User: What surface does this antibody Fv cover on its target, a bacterial ribosomal protein eL8/eL30/eS12/Gadd45 domain-containing protein?

Target: MYGKEIHTVNLDIKTETLVGFALKAGQVVRGFDAVRHAAERNSLSLILIKEEISENSEQKLKRTLKNMNIPICKIKKNRDWKLTWGIETHKILGILKGNLGSSIVKNINAGV

Starting design: VH: EVQLVESGGGLVQPGGSLRLSCAASEFISDDDLMSWVRQAPGKGLEWVSVIYESTIIEYADSVKGRFTISRDSSKNTLYLQMNSLRAEDTAVYYCARRDLSGEFHYWGQGTLVTVSS VL: DIQMTQPPSPLFASVGDRVTITCRASQSVGIFLAWYQQKPGKAPKLLIYKTSNLQSGVPSRFSGSGSETEFTLTISSLQPDDFATYYCQQLFDLRATFGQGTKVEIK

This is the structural model for those sequences.
């Protein structure tokens, strides 16, 4: 029912750091299938996608999530995810619900 | 410039308790990541505890269950409650502040805790 | 916890030497790595943050490089003021662990 309009954002240094904390805490899932699975279990606070994701992949994600109320942000290419978070190949991340997830969402919303 | 001043160190017997304070010269926001770091005499730096947004707290395994970090925003002060002290807790204890928005790192000058019979 | 490993101390050097100190992480910390200088009886002083960014007021002879698990602090031409102990710290995790330190001593 509810599709998310995807806005492209720059993550500030604080938000990048918080995502790193969530990654180390095991509170981030990686890749389309893992994100879909977590979304179906209502365990996501936020979905992050790379700006350079293909249009087909973006539309697939939108279709898969159209009945779910999960924010999706496209991250402007200003840093390599490998260098920032040690993520080599994935273009989609899911931030799990929790205190870190809530803090990440709050900081993205304050910056938009 | 932010100045951090630790206090509350001293000599205490094993099994005793001590509360360290860290007073800041400028407001410490909930967005500041506040830490305690210790250094035993002649040894390296050891991270002890961190608090962010009052609800995000971690402890080193060596102190978990014995030490409690807290902050009082109205007094602009960070605390470390240290219970069940051991000889290996002997160290200079530093308060450190990190501003995640600006990557600033501020350190106090430290307060000495000596745990000895 | 993420373990940070530095070379054993001391590292002997002379004024004017190019000094390289390495730091290895047990798992990727991305670029979230800081370097500190500490002199006896003093608090640590931040030199480098996010791997390669020089903190304000730090001389340009200091530089940092690396990523993920391998990091290097370089002093291009050692000065008398640079004899000190150097620590790396990963800031990727809330449990922000330090290396054991590398003391730079006069040769």

Expert: It covers a mostly helical face, where the target's hydrophobic L18 and F21 lie among charged residues such as K14, E16 and K24. VH also reaches the target helix carrying N99 and S103, while VL reaches the one carrying K82 and L83. Numbering is sequential along each chain. All structures here are predicted, and the binding outcomes are computed from them rather than measured.

User: Does a mutant with I to R at position 31 and F to T at position 92, both in VL, lose or gain affinity?

Expert: It gains predicted affinity and becomes the running best. In CDR-L1, R31 still rests against target L83 but loses the backbone hydrogen bond. In CDR-L3, the smaller T92 keeps target K24 and gives up G20 and W85. VL Q27 and S28 now hydrogen-bond to K24, which may outweigh those losses, though neither mutation can be credited alone.

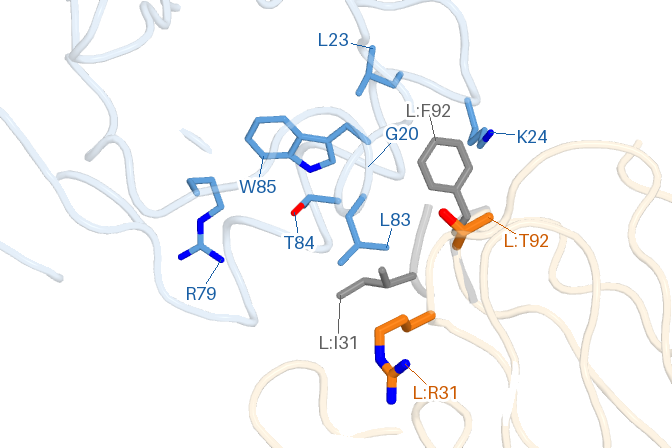
VL I to R at position 31 and F to T at position 92, with old side chains gray, new ones orange, and target residues including K24, L83 and W85 blue. Throughout, dashed lines are the polar contacts of just the one model drawn; the text follows the consensus of the predictions, so the two can differ.

User: Should I expect I to V at position 56 and L to Y at position 100, both in VH, to leave binding intact?

Expert: No, predicted binding is far worse. VH I56 lies against target N99 and L100, and VH L100 against target K14, T17, L18 and F21. The mutant cannot be placed reliably, so its contacts are unknown. Shrinking one hydrophobic side chain and enlarging the other may spoil the fit.

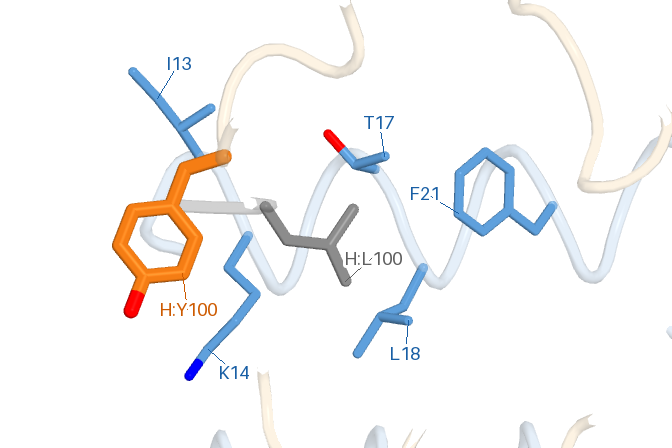
VH L to Y at position 100, with target K14, T17, L18 and F21.

User: Would L to M at position 33 and R to F at position 98, both in VH, improve our hit?

Expert: No, it is a predicted setback. M33 meets target F21 as leucine does, but F98 loses arginine's glancing contact with target T17 and F21. These small differences do not clearly explain the decline.

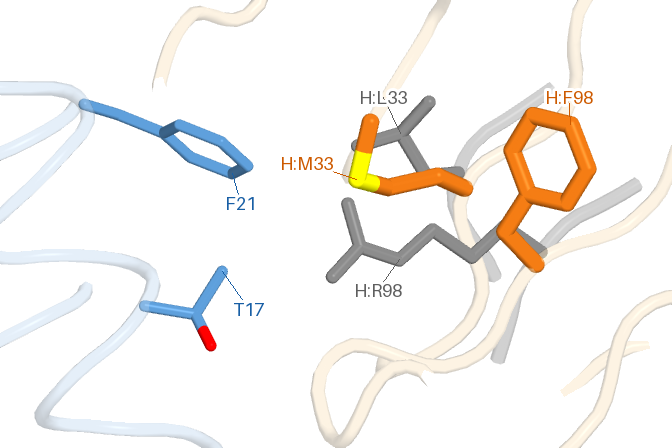
VH L to M at position 33 and R to F at position 98, with target T17 and F21.

User: Briefly, what follows from S to T at position 28 and L to N at position 94, both in VL?

Expert: A steep predicted decline. S28 has a backbone hydrogen bond with target K24, and L94 covers target F21. No dependable complex emerges for the mutant. Polar asparagine may suit that aromatic ring poorly, but either mutation could be responsible.

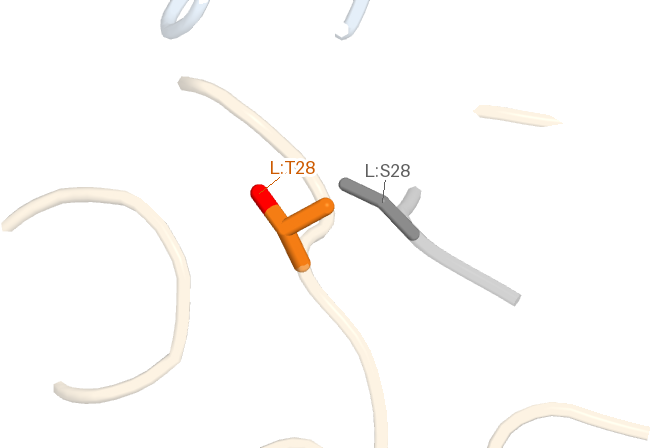
VL S to T at position 28.

User: What would you expect from VH E to Q at position 103 with VL R to Y at position 31?

Expert: Expect much stronger binding, making this the running best. VH 103 has no stable target contact before or after. Where VL R31 simply leans on target L83, Y31 forms a backbone-to-backbone hydrogen bond with it, hydrogen-bonds to E16 and sits against T84. Tyrosine's ring and hydroxyl seem to suit this partly polar patch, although removing the VH charge may also help.

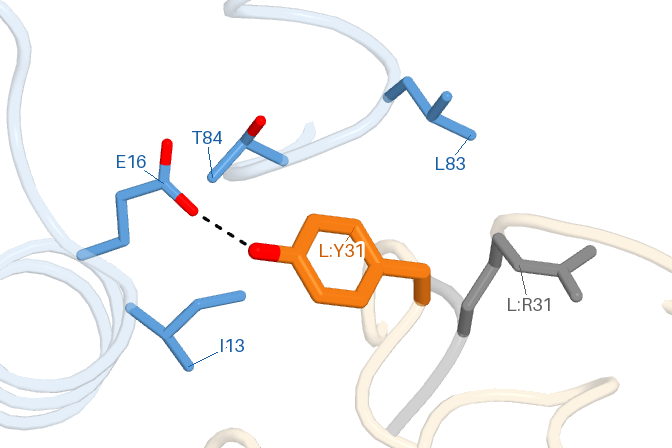
VL R to Y at position 31, with target E16, L83 and T84.

User: Is affinity lost or gained with VH T to Y at position 55 and VL K to I at position 50?

Expert: It is lost in the prediction. VH Y55 presses on target N99, which threonine only grazes, and VL I50 touches target I13 as lysine does. The contacts leave the loss unexplained.

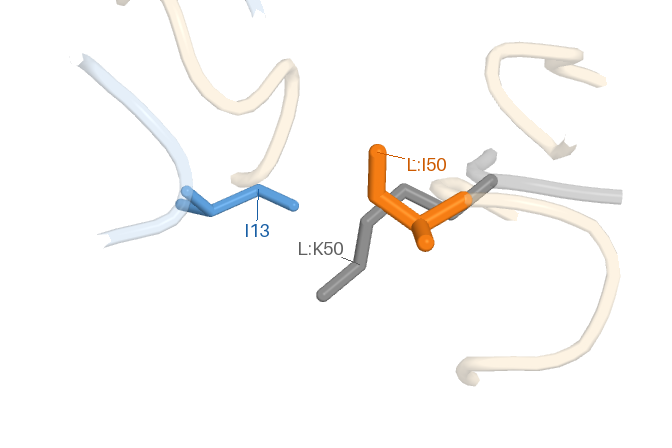
VL K to I at position 50, with target I13.

User: Would VH Y to L at position 52 with VL L to E at position 94 preserve binding or change it?

Expert: Change it, much for the worse, as modelled. VH Y52 contacts target L18 and VL L94 contacts target F21, whereas the mutant has no trustworthy docking arrangement. A charge beside F21 could be costly, as could losing the ring beside L18.

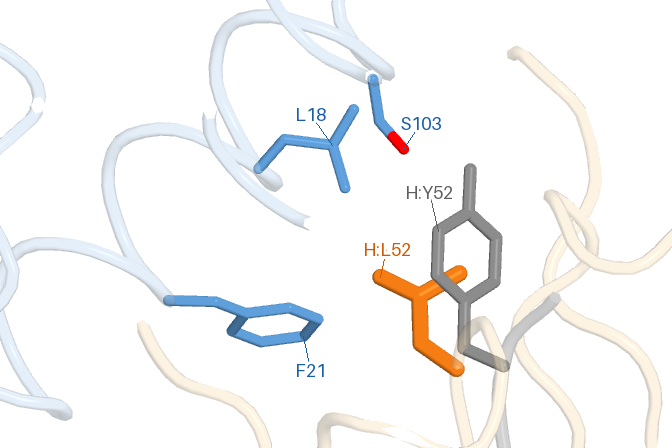
VH Y to L at position 52, with target L18, F21 and S103.

User: Would VH Y to F at position 52 alone improve on the running best?

Expert: No, it is predicted to be a lateral change, so tyrosine stays. Phenylalanine keeps this CDR-H2 contact with target L18, suggesting that the hydroxyl adds little.

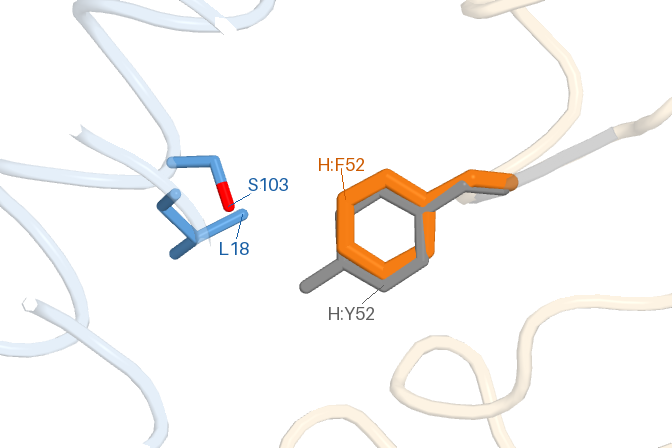
VH Y to F at position 52, with target L18 and S103.

User: How would you sum up VL L to G at position 91?

Expert: A large computed decline. Both residues only skim target F21, but VH L100 loses its contact with that ring while VH R98 gains one. The leucine may support the surrounding loops, with glycine leaving a cavity or too much flexibility.

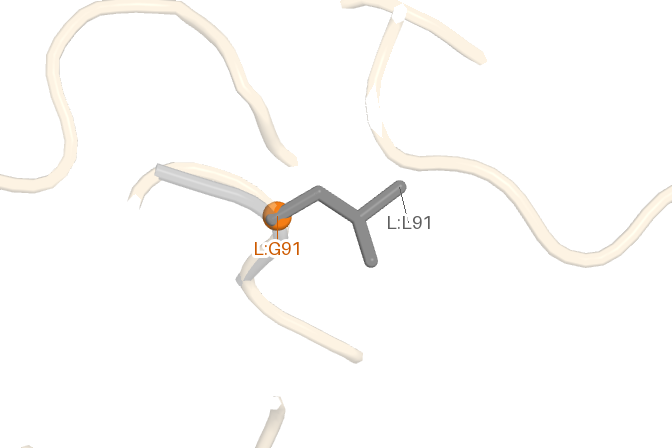
VL L to G at position 91.

User: What should I expect from VH L to I at position 100?

Expert: Expect weaker binding. This CDR-H3 residue still contacts target K14, T17, L18 and F21, but its backbone hydrogen bond with T17 disappears. Isoleucine branches closer to the backbone and may fit the loop less comfortably despite being similarly hydrophobic.

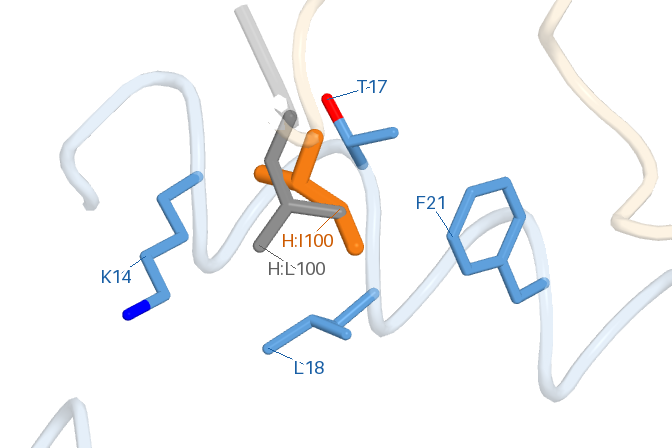
VH L to I at position 100, with target K14, T17, L18 and F21.

User: Does VH I to F at position 56 lose or gain affinity?

Expert: It loses a great deal of predicted affinity. Isoleucine nestles against target N99 and L100, while the mutant's placement is too uncertain to read contacts from. The rigid ring may be too bulky for this spot.

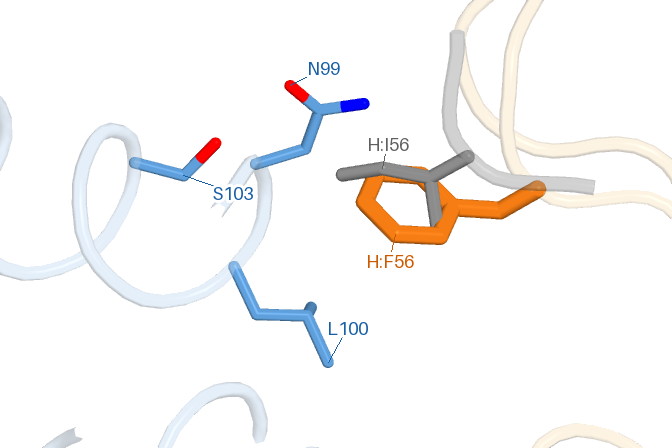
VH I to F at position 56, with target N99, L100 and S103.

User: Does VH G to T at position 102 leave binding intact or change it?

Expert: It changes predicted binding for the better, giving a new running best. Neither residue steadily touches the target, so threonine may act by reshaping CDR-H3. VH Q103 now contacts target I13 and hydrogen-bonds to T17, and VH T55 gains a backbone hydrogen bond with target N99. VH L100 lets go of target L18 and T17, so its hydrogen bond to T17 appears dispensable.

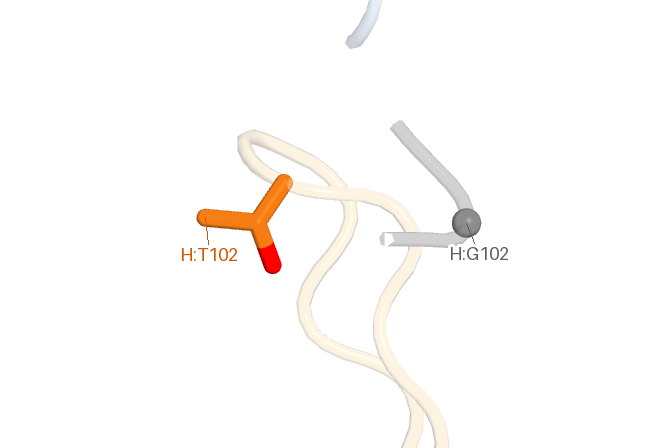
VH G to T at position 102, with the old binder laid onto the new pose.

User: Would E to L at position 53 and R to Y at position 98, both in VH, be an improvement?

Expert: No, a modelled setback. E53 hydrogen-bonds to target S103 and forms a salt bridge with K106, whereas leucine merely brushes N99 and S103. Y98 loses arginine's faint contact with target T17 and F21. New hydrogen bonds from VH Y52 and T55 apparently fail to compensate, though the two mutations' costs cannot be separated.

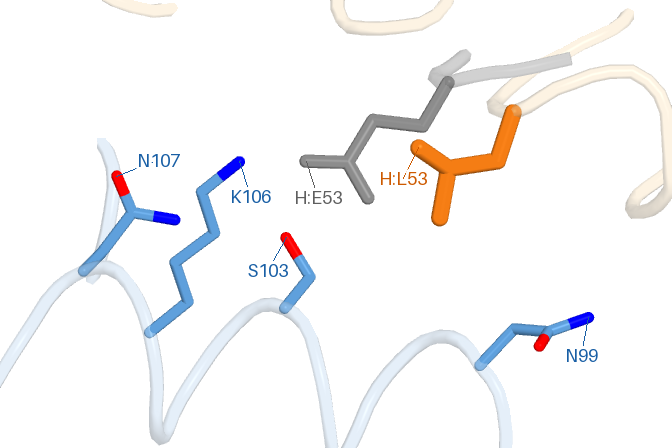
VH E to L at position 53, with target N99, S103 and K106.

User: What comes of Y to T at position 52 and R to L at position 98, both in VH?

Expert: A sharp predicted decline. T52 no longer reaches target L18, and L98 makes no lasting contact. The salt bridge to target K106 and hydrogen bonds to N99 and T17 also vanish, suggesting that VH loosens more widely.

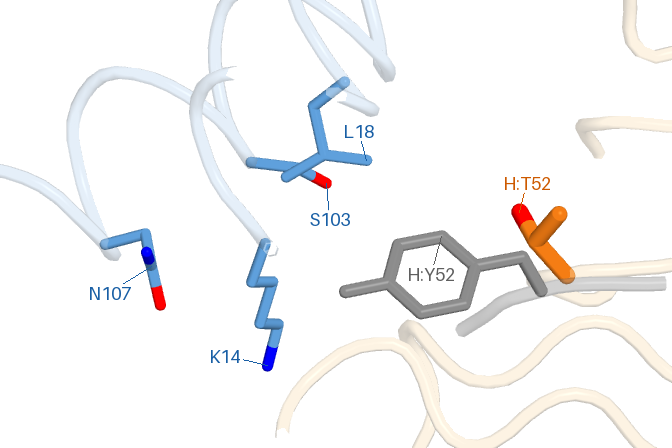
VH Y to T at position 52, with target K14, L18 and S103.

User: What would you expect from T to F at position 92 and A to S at position 96, both in VL?

Expert: Expect roughly unchanged binding, so neither is kept. F92 regains target G20 and W85 but loses threonine's backbone hydrogen bond with F21, and VL Q27 and S28 lose their hydrogen bonds to target K24. Added packing may offset the lost bonds. Position 96 has no consistent target contact either way.

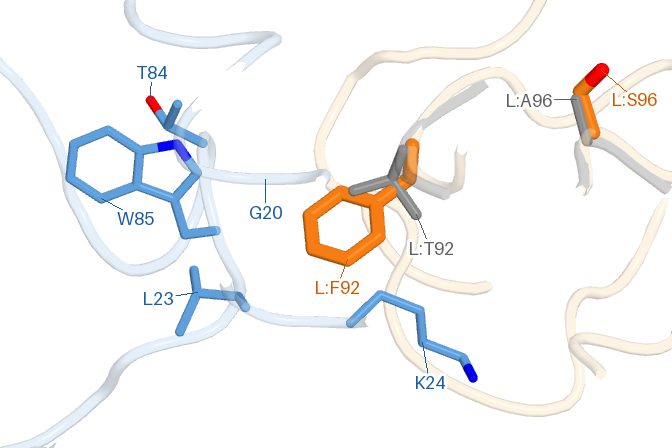
VL T to F at position 92 and A to S at position 96, with target G20, K24 and W85.

User: Does VH D to L at position 31 lose or gain affinity?

Expert: Neither, by prediction, and aspartate stays. This CDR-H1 residue trades packing and a salt bridge with target K14 for a marginal touch. The bridge may be worth little, as is common for charge pairs exposed to water.

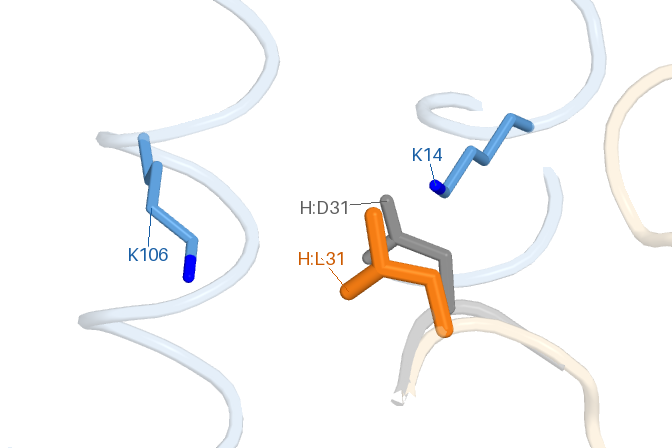
VH D to L at position 31, with target K14 and K106.

User: Should VH T to D at position 55 with VL T to F at position 92 leave binding intact or change it?

Expert: Leave it intact, as computed, and the running best stands. VH D55 keeps the backbone hydrogen bond with target N99 and adds packing and further hydrogen bonding there, while VH D30 engages target K14 and K106. VL F92 again trades hydrogen bonds around target F21 and K24 for contact with G20 and W85. The gains and losses seem to balance.

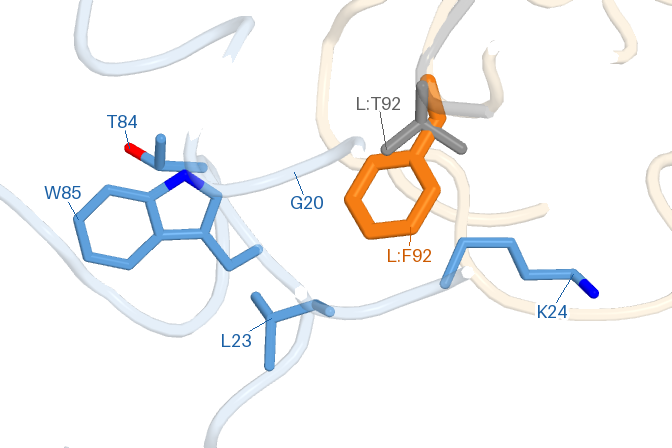
VL T to F at position 92, with target G20, K24 and W85.

User: Which design comes out best overall?

Expert: The one carrying G to T at position 102 and E to Q at position 103 in VH, with I to Y at position 31 and F to T at position 92 in VL. Its predicted binding is far better than the starting design's, and its interface is modelled with confidence.

Final design: VH: EVQLVESGGGLVQPGGSLRLSCAASEFISDDDLMSWVRQAPGKGLEWVSVIYESTIIEYADSVKGRFTISRDSSKNTLYLQMNSLRAEDTAVYYCARRDLSTQFHYWGQGTLVTVSS VL: DIQMTQPPSPLFASVGDRVTITCRASQSVGYFLAWYQQKPGKAPKLLIYKTSNLQSGVPSRFSGSGSETEFTLTISSLQPDDFATYYCQQLTDLRATFGQGTKVEIK

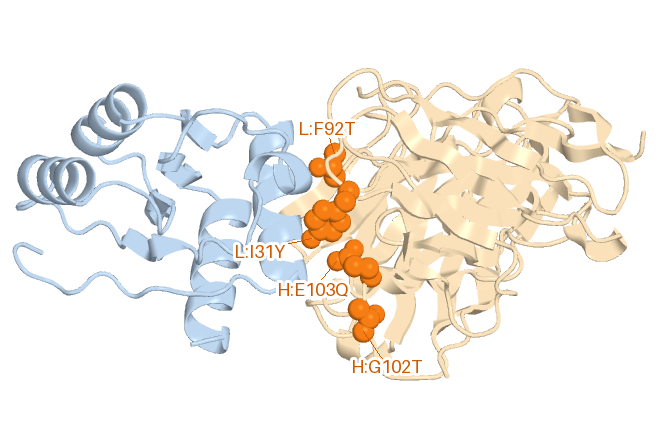
The whole final complex, with the target pale blue, the binder pale orange and side chains that differ from the start as orange spheres.

User: What does this target want from a binder?

Expert: The predictions favor closely fitted hydrophobic side chains surrounded by polar contacts. In VH, that means an aromatic ring at 52 against target L18, isoleucine at 56 against target N99 and L100, and leucine at 100 beside target K14. Near target F21, they favor leucine at VL 91 and, judging only from paired mutations, at VL 94.

Around that core, the favored design has VL Y31 engaging target E16, L83 and T84, VH E53 meeting target S103 and K106, and VH T102 apparently positioning VH Q103 against target I13 and T17. There is latitude at VH 31, and seemingly between threonine and phenylalanine at VL 92.

The predictions argue against phenylalanine at VH 56, isoleucine at VH 100, glycine at VL 91 and probably polar residues at VL 94. Every mutant replacing VH R98 also fares worse, though always alongside another mutation, so even a residue with little direct contact may be worth keeping.